# Fitting an antibody to a head-to-tail connector protein

How does one antibody cover a surface that mixes opposite charges with greasy side chains? On the head-to-tail connector complex protein, an acidic loop, a strand bearing both charges, exposed hydrophobic residues and a partly polar helix all share one site.

The target sequence, possibly a single domain of the protein, is: MRITWVIEDHGSDEATAETADGAAEALAAGVRQAYRDYDTATVAHVMLNVVAPLRMQLVTDGRFEVERGRTWEARIGGIFVTLSPN

The starting antibody Fv is: VH: EVQLVESGGGLVQPGGSLRLSCAASGYDLNITAINWVRQAPGKGLEWMGWILAKLDRSIYADSVKGRFTFSLDTSKSTAYLQMNSLRAEDTAVYYCARRPLNSDALYWGQGTLVTVSS VL: DIQMTQSPSSLSASVGDRVTITCKASQNILSFLAWYQQKPGKAPKALIYSASKLASGVPYRFSGSGSGTDFTLTISSLQPEDFATYYCQQDFDEVLTFGQGTKVEIK

Structure prediction before any mutation:
């Protein structure tokens, strides 16, 4: 499966993963890398209030859609995520 | 500094069409979600949807789905709102808006008035 | 859709009064709530983002509080220039929604 994320007005990136859990880990790592030069409070806010809820939806609703050959999409805060079948 | 400037509003007959423009400066529209919001005279704010070019995604509010279309021309830094089959209840000031990085607040253009009347 | 309910719909107050406006979300939106001020004939202006953070250039008499479903905008000492309509807005979901607005009138 392929995961793409857009951080509004900052950048975008993508990765491939074999499982929804692997895609969720790739999202977390990618967002943390994008915010690496930000202060600790900003990074903590994004990881707790944006990335964690996105990962939860990804491994539940996202997995369900992709297992059925459909694309799943979600947005929380300024982070947009697409999960698609290979 | 981020700036959004709407244009193209005016008087139009019921059943007619109109295209609004939202000229943007200070950011990359490819990774920017442009929101459209309208306000009927004396009424509250109604979110109409957003478009994000990088993911080829648009979300429309039910009230405008099928009649209105969002598009972008990133080479001109301009978003467009195509309105078709206009009705009297579409009379409103139309705004484009976006969120700055690390904020959950929208920043708005000045608005453009659309009047749908016989 | 996440419904946002503001209270009151309108109020009248005197200069110097403490004004409180509330906003209730139909589901948990964490801290993804913004407050806007709109004066007649003008576009909305951001006052508060992330439920409690003051937007740039906004006077300190404005403050926001709350999380989850219940949120409050407070004006600690109402000024003549605060005559406006105030809106809350959730940005938790990809479908954005506004409260119906609260009109603040100066006595």
């Amino acid at each position: 499966m392929r995961i793409t994320w857009v951080i509004e007005d900052h950048g975008s990136d993508e990765a491939t993963a074999e499982t929804a859990d692997g895609a969720a880990e790739a999202l977390a790592a990618g967002v943390r890398q994008a915010y690496r030069d930000y202060d600790t409070a900003t990074v903590a806010h994004v990881m707790l209030n944006v990335v964690a809820p996105l990962r939860m939806q990804l491994v539940t609703d996202g997995r369900f859609e992709v297992e059925r050959g459909r694309t799943w999409e979600a947005r929380i805060g300024g982070i947009f995520v697409t999960l698609s079948p290979n | 500094e981020v700036q959004l400037v709407e244009s193209g509003g005016g008087l139009v007959q019921p059943g007619g069409s109109l295209r609004l423009s939202c000229a943007a400066s200070g950011y990359d529209l490819n990774i920017t979600a442009i929101n459209w919001v309208r306000q009927a005279p004396g009424k509250g704010l109604e979110w109409m949807g957003w478009i994000l070019a990088k993911l080829d995604r648009s979300i429309y509010a039910d009230s405008v789905k099928g009649r209105f279309t969002f598009s972008l021309d990133t080479s001109k830094s301009t978003a467009y709102l195509q309105m078709n089959s206009l009705r009297a209840e579409d009379t409103a000031v139309y705004y484009c808006a976006r969120r700055p990085l690390n904020s959950d607040a929208l920043y708005w253009g000045q608005g453009t008035l659309v009047t749908v009347s016989s | 859709d996440i419904q946002m309910t503001q209270s009151p719909s309108s109020l009248s107050a005197s200069v110097g009064d403490r004004v409180t406006i509330t906003c209730k979300a139909s589901q948990n939106i964490l801290s993804f709530l913004a407050w806007y001020q709109q004066k007649p004939g003008k576009a909305p202006k951001a006052l508060i983002y992330s439920a409690s953070k003051l937007a740039s250039g906004v006077p300190y008499r404005f403050s926001g509080s709350g999380s989850g479903t219940d949120f409050t905008l407070t004006i600690s000492s109402l000024q003549p220039e605060d005559f406006a309509t105030y809106y809350c807005q959730q940005d938790f979901d990809e479908v954005l929604t506004f409260g119906q607005g609260t009109k603040v009138e100066i006595k």

Binder residues carry H: or L: for the heavy or light chain, and target residues have no prefix. Numbering runs sequentially along each chain. All structures and binding changes here are computed predictions, not measurements. Each design is compared with its parent, the best design so far.

## H:L101->D + L:F32->L

H:L101, in CDR-H3, packs against H10, while L:F32, in CDR-L1, covers N49, V50, I76 and G77. When introduced into this binder, the pair is predicted to improve binding, and it becomes the parent.

The aspartate hydrogen-bonds to Y38 and makes a backbone hydrogen bond with D9, while the leucine keeps only N49. A polar side chain may suit this loop edge, though either mutation could be responsible.

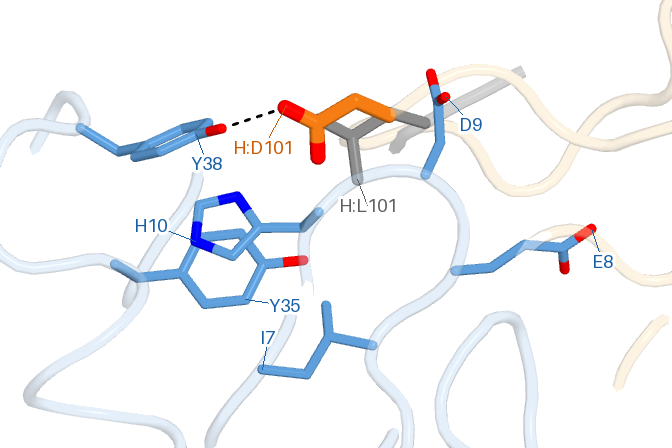
H:L101->D beside D9, H10 and Y38, with the old side chain gray, the new one orange and target residues blue. Throughout, dashed lines are the polar contacts of just the one model drawn; only those that persist from model to model count as bonds in the text.

## H:A33->L + H:R98->S

H:A33, in CDR-H1, packs on F80 and hydrogen-bonds to E8 through its backbone. H:R98, in CDR-H3, forms a salt bridge with D9. The variant is expected to lose much of its affinity.

The serine makes no steady contact, and the leucine meets E8 and R75 instead of F80. CDR-H2 loses packing too. Added bulk and a missing salt bridge are both plausible causes.

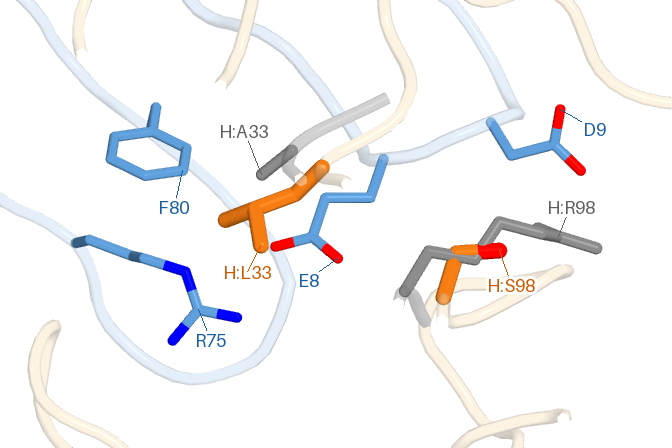
H:A33->L + H:R98->S near E8, D9, R75 and F80.

## H:R98->V + L:F92->L

H:R98 pairs with D9, and L:F92, in CDR-L3, rests on P53 and I76. For binding, this combination is predicted to be very harmful.

No reliable bound structure emerges. Valine cannot balance the charge on D9, and leucine offers less surface than an aromatic ring, so both may contribute.

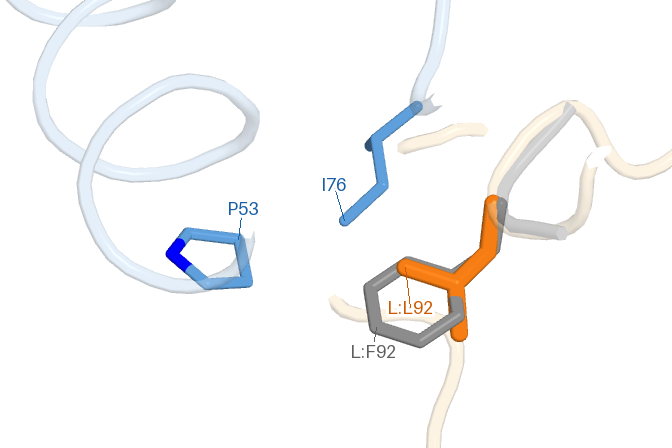
L:F92->L, overlaid on the parent's pose, near P53 and I76.

## L:D91->N

L:D91, in CDR-L3, forms a salt bridge with R75 and meets G77 through packing and a backbone hydrogen bond. In this binder, the mutation is predicted to impair binding severely.

The complex can no longer be modelled with confidence. Asparagine nearly matches aspartate in shape, which points to the negative charge facing R75 as the important feature.

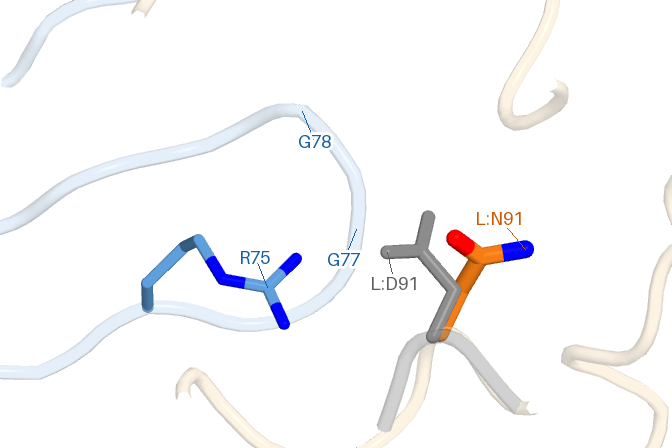
L:D91->N, overlaid on the parent's pose, near R75 and G77.

## H:L52->D + L:F92->M

H:L52, in CDR-H2, lies against V6 and F80, and L:F92 against P53 and I76. The variant's expected affinity falls steeply.

Its placement on the target is uncertain. A carboxylate against hydrophobic strand residues is probably costly, though flexible methionine may also be a poor substitute for the ring.

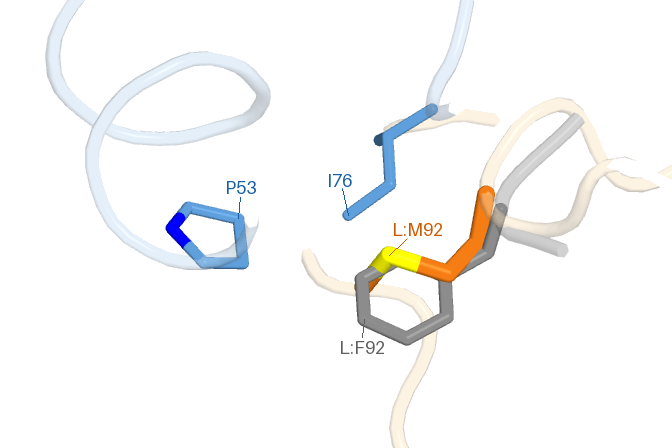
L:F92->M, overlaid on the parent's pose, beside P53 and I76.

## H:I31->D + L:L96->D

H:I31, in CDR-H1, packs against V6, D9, H10 and G11 and shares a backbone hydrogen bond with D9. L:L96, in CDR-L3, only grazes R75. The predicted effect on binding is very damaging.

There is no dependable structure to inspect. An acid at H:31 would trade broad packing for likely repulsion from D9, but the light-chain acid cannot be cleared of blame.

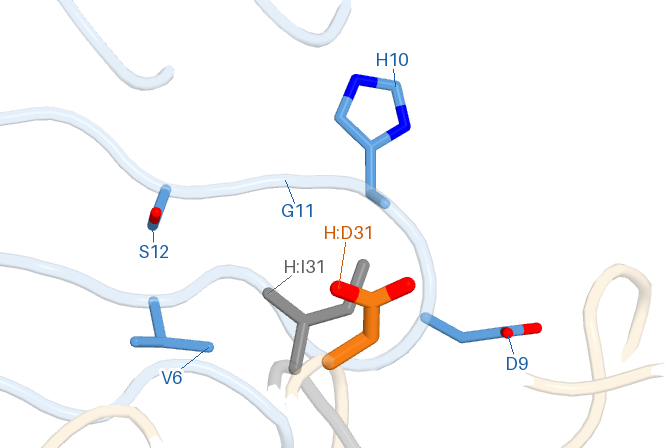
H:I31->D, overlaid on the parent's pose, near V6, D9, H10 and G11.

## H:P100->I + L:L32->F

H:P100, in CDR-H3, brushes D9. L:L32 packs on N49 and here reverts to its starting residue. Together, the mutations are predicted to weaken binding greatly.

The phenylalanine regains V50, I76 and G77, but the isoleucine finds no steady partner, and H:I31, H:W50 and H:R57 each lose a contact. The proline may hold its loop in shape, or the larger ring may shift the whole fit.

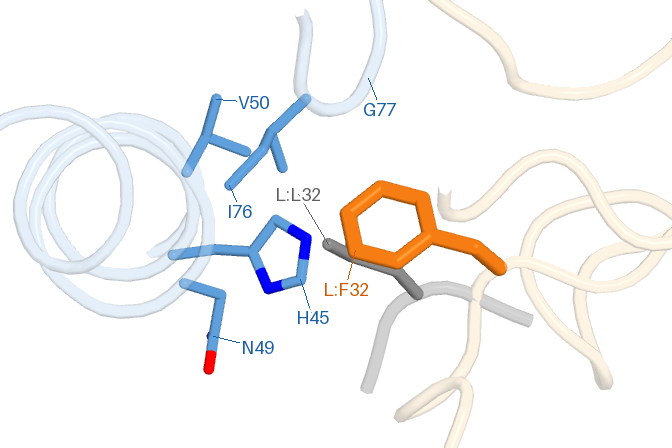
L:L32->F among N49, V50, I76 and G77.

## H:N102->D + L:S31->K

H:N102, in CDR-H3, packs on Y38, while L:S31, in CDR-L1, lightly touches H45 and N49. This variant is expected to have far lower affinity.

No convincing binding mode appears. Both mutations add charge beside largely neutral partners, but the parent's contacts do not explain so large a drop.

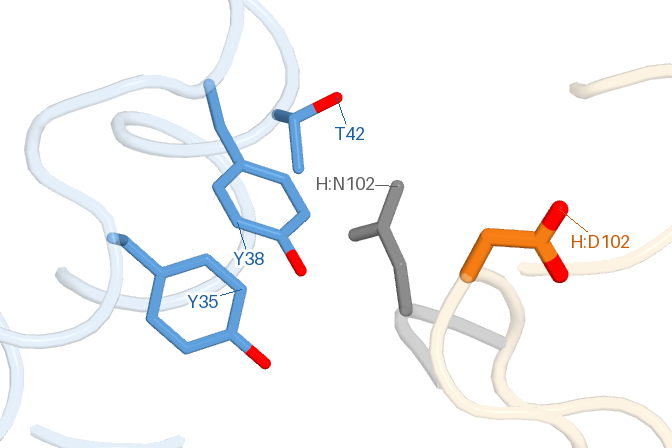
H:N102->D, overlaid on the parent's pose, near Y35 and Y38.

## H:L55->R + L:D91->E

H:L55, in CDR-H2, covers T4, V6 and F80, and L:D91 pairs with R75. For binding, the pair is modelled as highly detrimental.

The antibody has no well-defined position on the target. Arginine brings charge to a mostly hydrophobic patch. Glutamate keeps the charge at L:91 but lengthens its reach, so spacing might matter there as well.

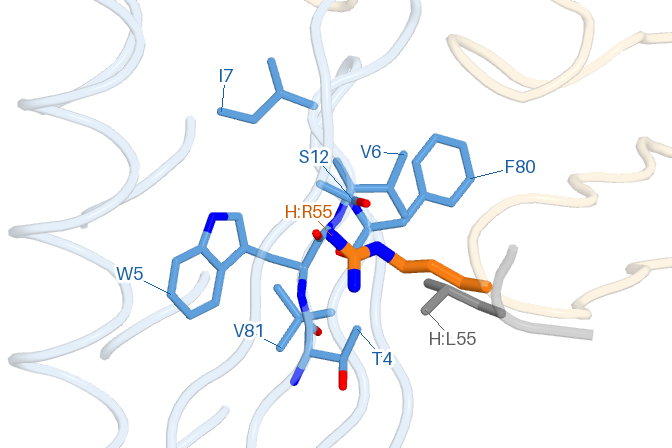
H:L55->R, overlaid on the parent's pose, near T4, V6 and F80.

## L:L96->A

L:L96 makes only glancing contact with R75. Introduced alone, alanine has essentially no predicted effect on binding, and the parent stays.

The alanine has no steady target contact, and H:R99 stops packing on G77. The leucine's bulk appears to add little here.

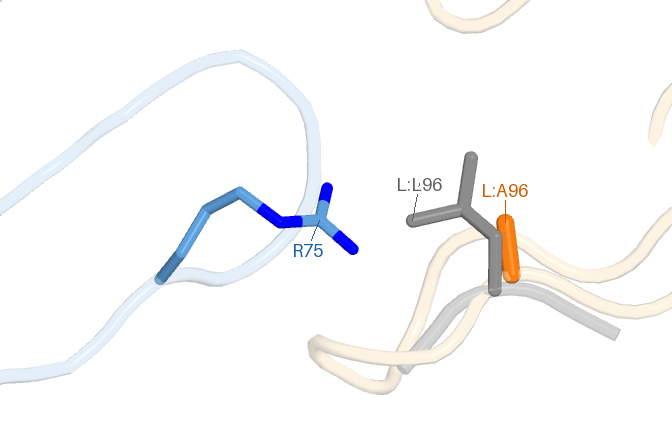
L:L96->A beside R75.

## H:A33->K + H:D101->S

H:A33 sits against E8 and F80, while H:D101 engages D9 and hydrogen-bonds to Y38. The variant is predicted to suffer a large loss of affinity.

No trustworthy complex results. Lysine might seem a match for E8, but like the earlier leucine it may be too large for this spot. Serine could also fall short of Y38.

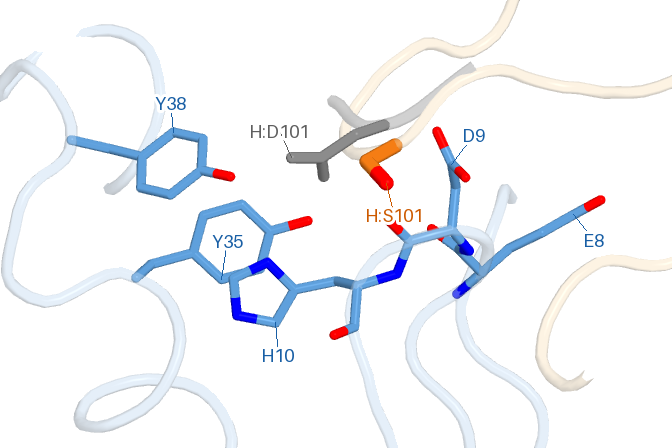
H:D101->S, overlaid on the parent's pose, near D9, H10 and Y38.

## H:T32->V

H:T32, in CDR-H1, hydrogen-bonds to D9 in the starting design but merely skims E8 in the parent. For binding, the mutation is predicted to be beneficial, and it carries forward.

The valine packs on D9, H:R99 gains packing on G78, and H:D101 adds a hydrogen bond to H10. Swapping a seemingly underused hydroxyl for a methyl preserves the branched shape and probably seats the loops more snugly.

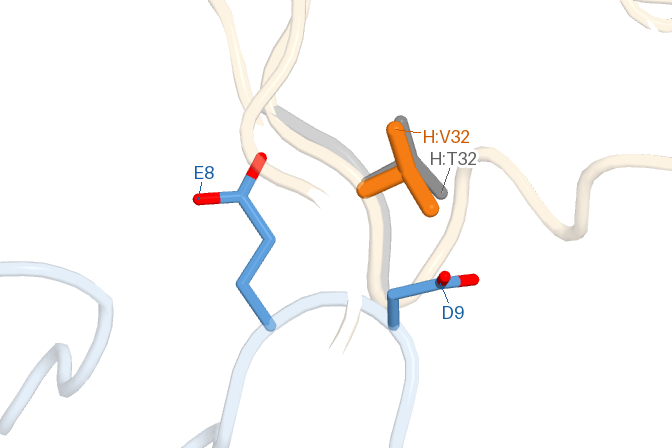
H:T32->V next to E8 and D9.

## H:L52->F + H:D101->E

H:L52 packs on V6 and F80. H:D101 lies against D9 and hydrogen-bonds to H10 and Y38. In this binder, the pair is predicted to impair binding.

Both replacements keep their partners, but the glutamate brings its charge close to D9. H:I31 loses V6 and G11, and H:A33 loses F80. Repulsion or crowding may outweigh a new backbone hydrogen bond from L:S31 to N49.

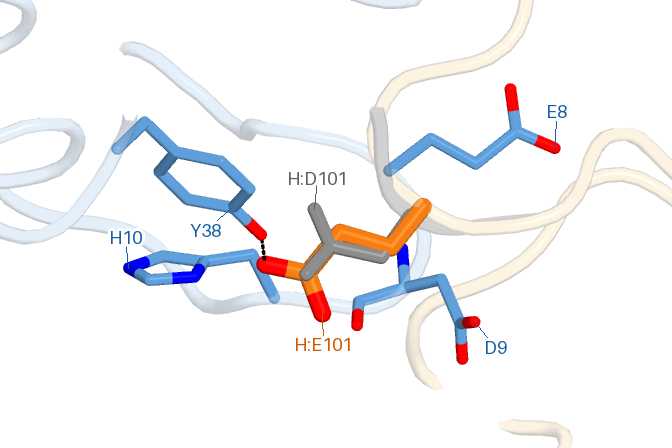
H:D101->E near D9, H10 and Y38.

## H:I31->E + L:S50->L

H:I31 spans V6 and the D9 loop, while L:S50, in CDR-L2, hydrogen-bonds to H45. The variant is expected to give up a great deal of affinity.

Its bound arrangement is unresolved. Leucine cannot make the serine's side-chain hydrogen bond, and glutamate again puts an acid near D9. Either could account for the loss.

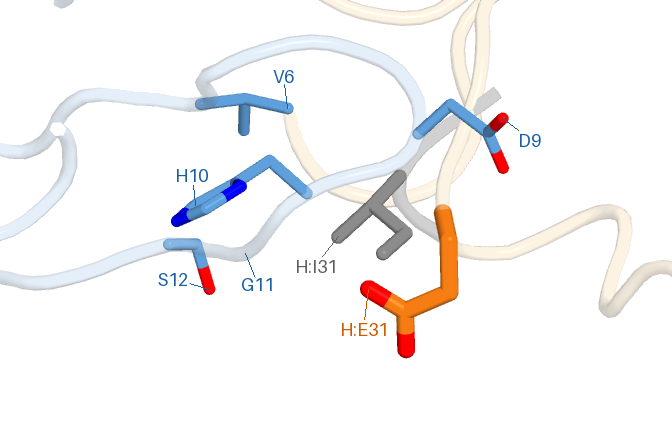
H:I31->E, overlaid on the parent's pose, near V6, D9 and H10.

## L:L30->R + L:S31->L

In CDR-L1, L:L30 packs on N49 and P53, and L:S31 just reaches H45 and N49. The pair is predicted to benefit binding and becomes the new parent.

The arginine retains both packing partners and hydrogen-bonds to the backbone of L48. The leucine packs on H45 and N49, and neighboring L:L32 picks up V50. Fuller coverage of the helix probably explains the gain, though the credit cannot be divided.

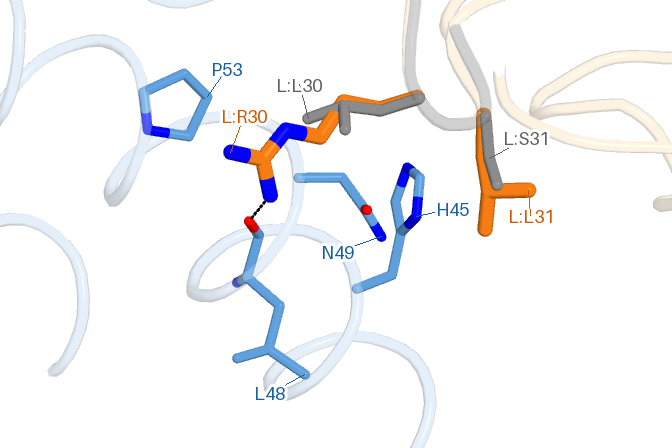
L:L30->R + L:S31->L against H45, L48, N49 and P53.

## H:K54->N

H:K54, in CDR-H2, packs on V6 and S12. On its own, this mutation is predicted to weaken binding drastically.

No credible docked structure remains. The lysine has no salt bridge, so its long aliphatic stem may be what matters, although these modest contacts hardly explain the size of the effect.

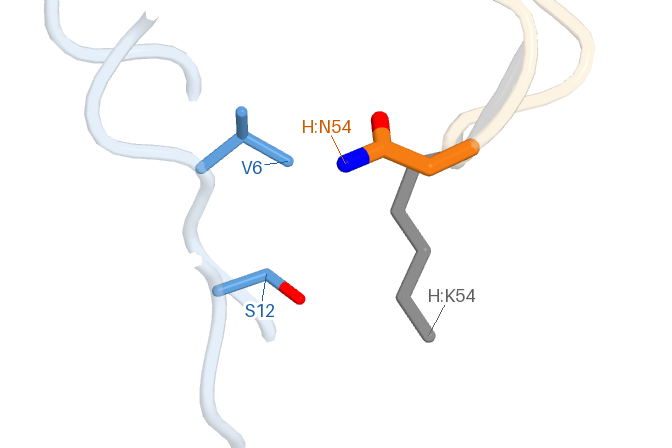
H:K54->N, overlaid on the parent's pose, beside V6 and S12.

## H:I31->E + L:R30->L

H:I31 packs on V6 and the D9 loop, and L:R30 rests on N49 and P53 while bonding to the L48 backbone. This variant's predicted affinity is far below the parent's.

The complex is again poorly defined. Earlier parents accommodate leucine at L:30, whereas every design with an acid at H:31 fares badly. That makes the glutamate the likelier cause, though it is never tested alone.

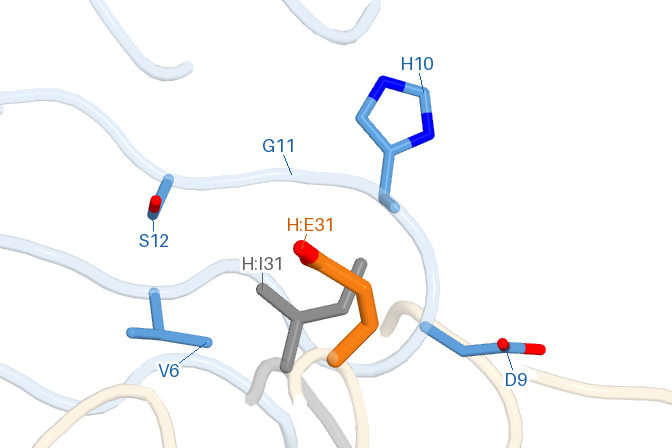
H:I31->E, overlaid on the parent's pose, among V6, D9, H10 and G11.

## H:R57->K + L:I29->V

H:R57, in CDR-H2, forms a salt bridge with E73, while L:I29, in CDR-L1, has no steady target contact. For binding, the combination is predicted to be harmful.

Lysine keeps the salt bridge and valine stays off the target, yet H:D101 loses its backbone hydrogen bond to D9. The local contacts offer no clear explanation.

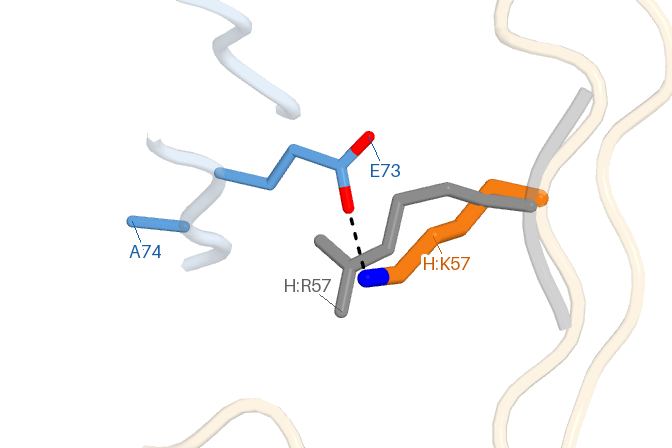
H:R57->K near E73 and A74.

## What this target wants

The best design carries H:T32->V + H:L101->D + L:L30->R + L:S31->L + L:F32->L. It has a confidently modelled interface and is predicted to bind far better than the start.

Its sequence is: VH: EVQLVESGGGLVQPGGSLRLSCAASGYDLNIVAINWVRQAPGKGLEWMGWILAKLDRSIYADSVKGRFTFSLDTSKSTAYLQMNSLRAEDTAVYYCARRPDNSDALYWGQGTLVTVSS VL: DIQMTQSPSSLSASVGDRVTITCKASQNIRLLLAWYQQKPGKAPKALIYSASKLASGVPYRFSGSGSGTDFTLTISSLQPEDFATYYCQQDFDEVLTFGQGTKVEIK

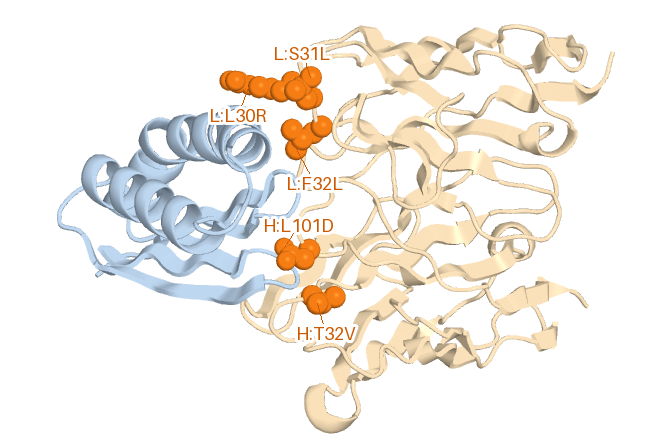
The final complex, with the target pale blue, the binder pale orange and side chains that differ from the start shown as orange spheres.

The predictions favor matched charges: L:D91 facing R75, H:R98 facing D9, H:R99 facing E8 and H:R57 facing E73. Only L:D91 among these is tested alone, and even its neutral look-alike fares poorly.

Around V6 and F80, they favor hydrophobic H:I31, H:W50, H:L52 and H:L55, a small H:A33 and the long side chain of H:K54. The acidic loop suits valine at H:32 and a short aspartate at H:101 that bonds to H10 and Y38. On the helical side, the preferred combination is L:R30 reaching the backbone, leucines at L:31 and L:32, and aromatic L:F92 over P53 and I76. L:96 tolerates trimming to alanine.

The predictions argue against neutralizing L:D91 or swapping H:K54 for asparagine. With less certainty, since these mutations come in pairs, they also disfavor acids at H:31, charges on the V6 and F80 patch, bulk at H:33, and the loss of H:R98 or H:P100.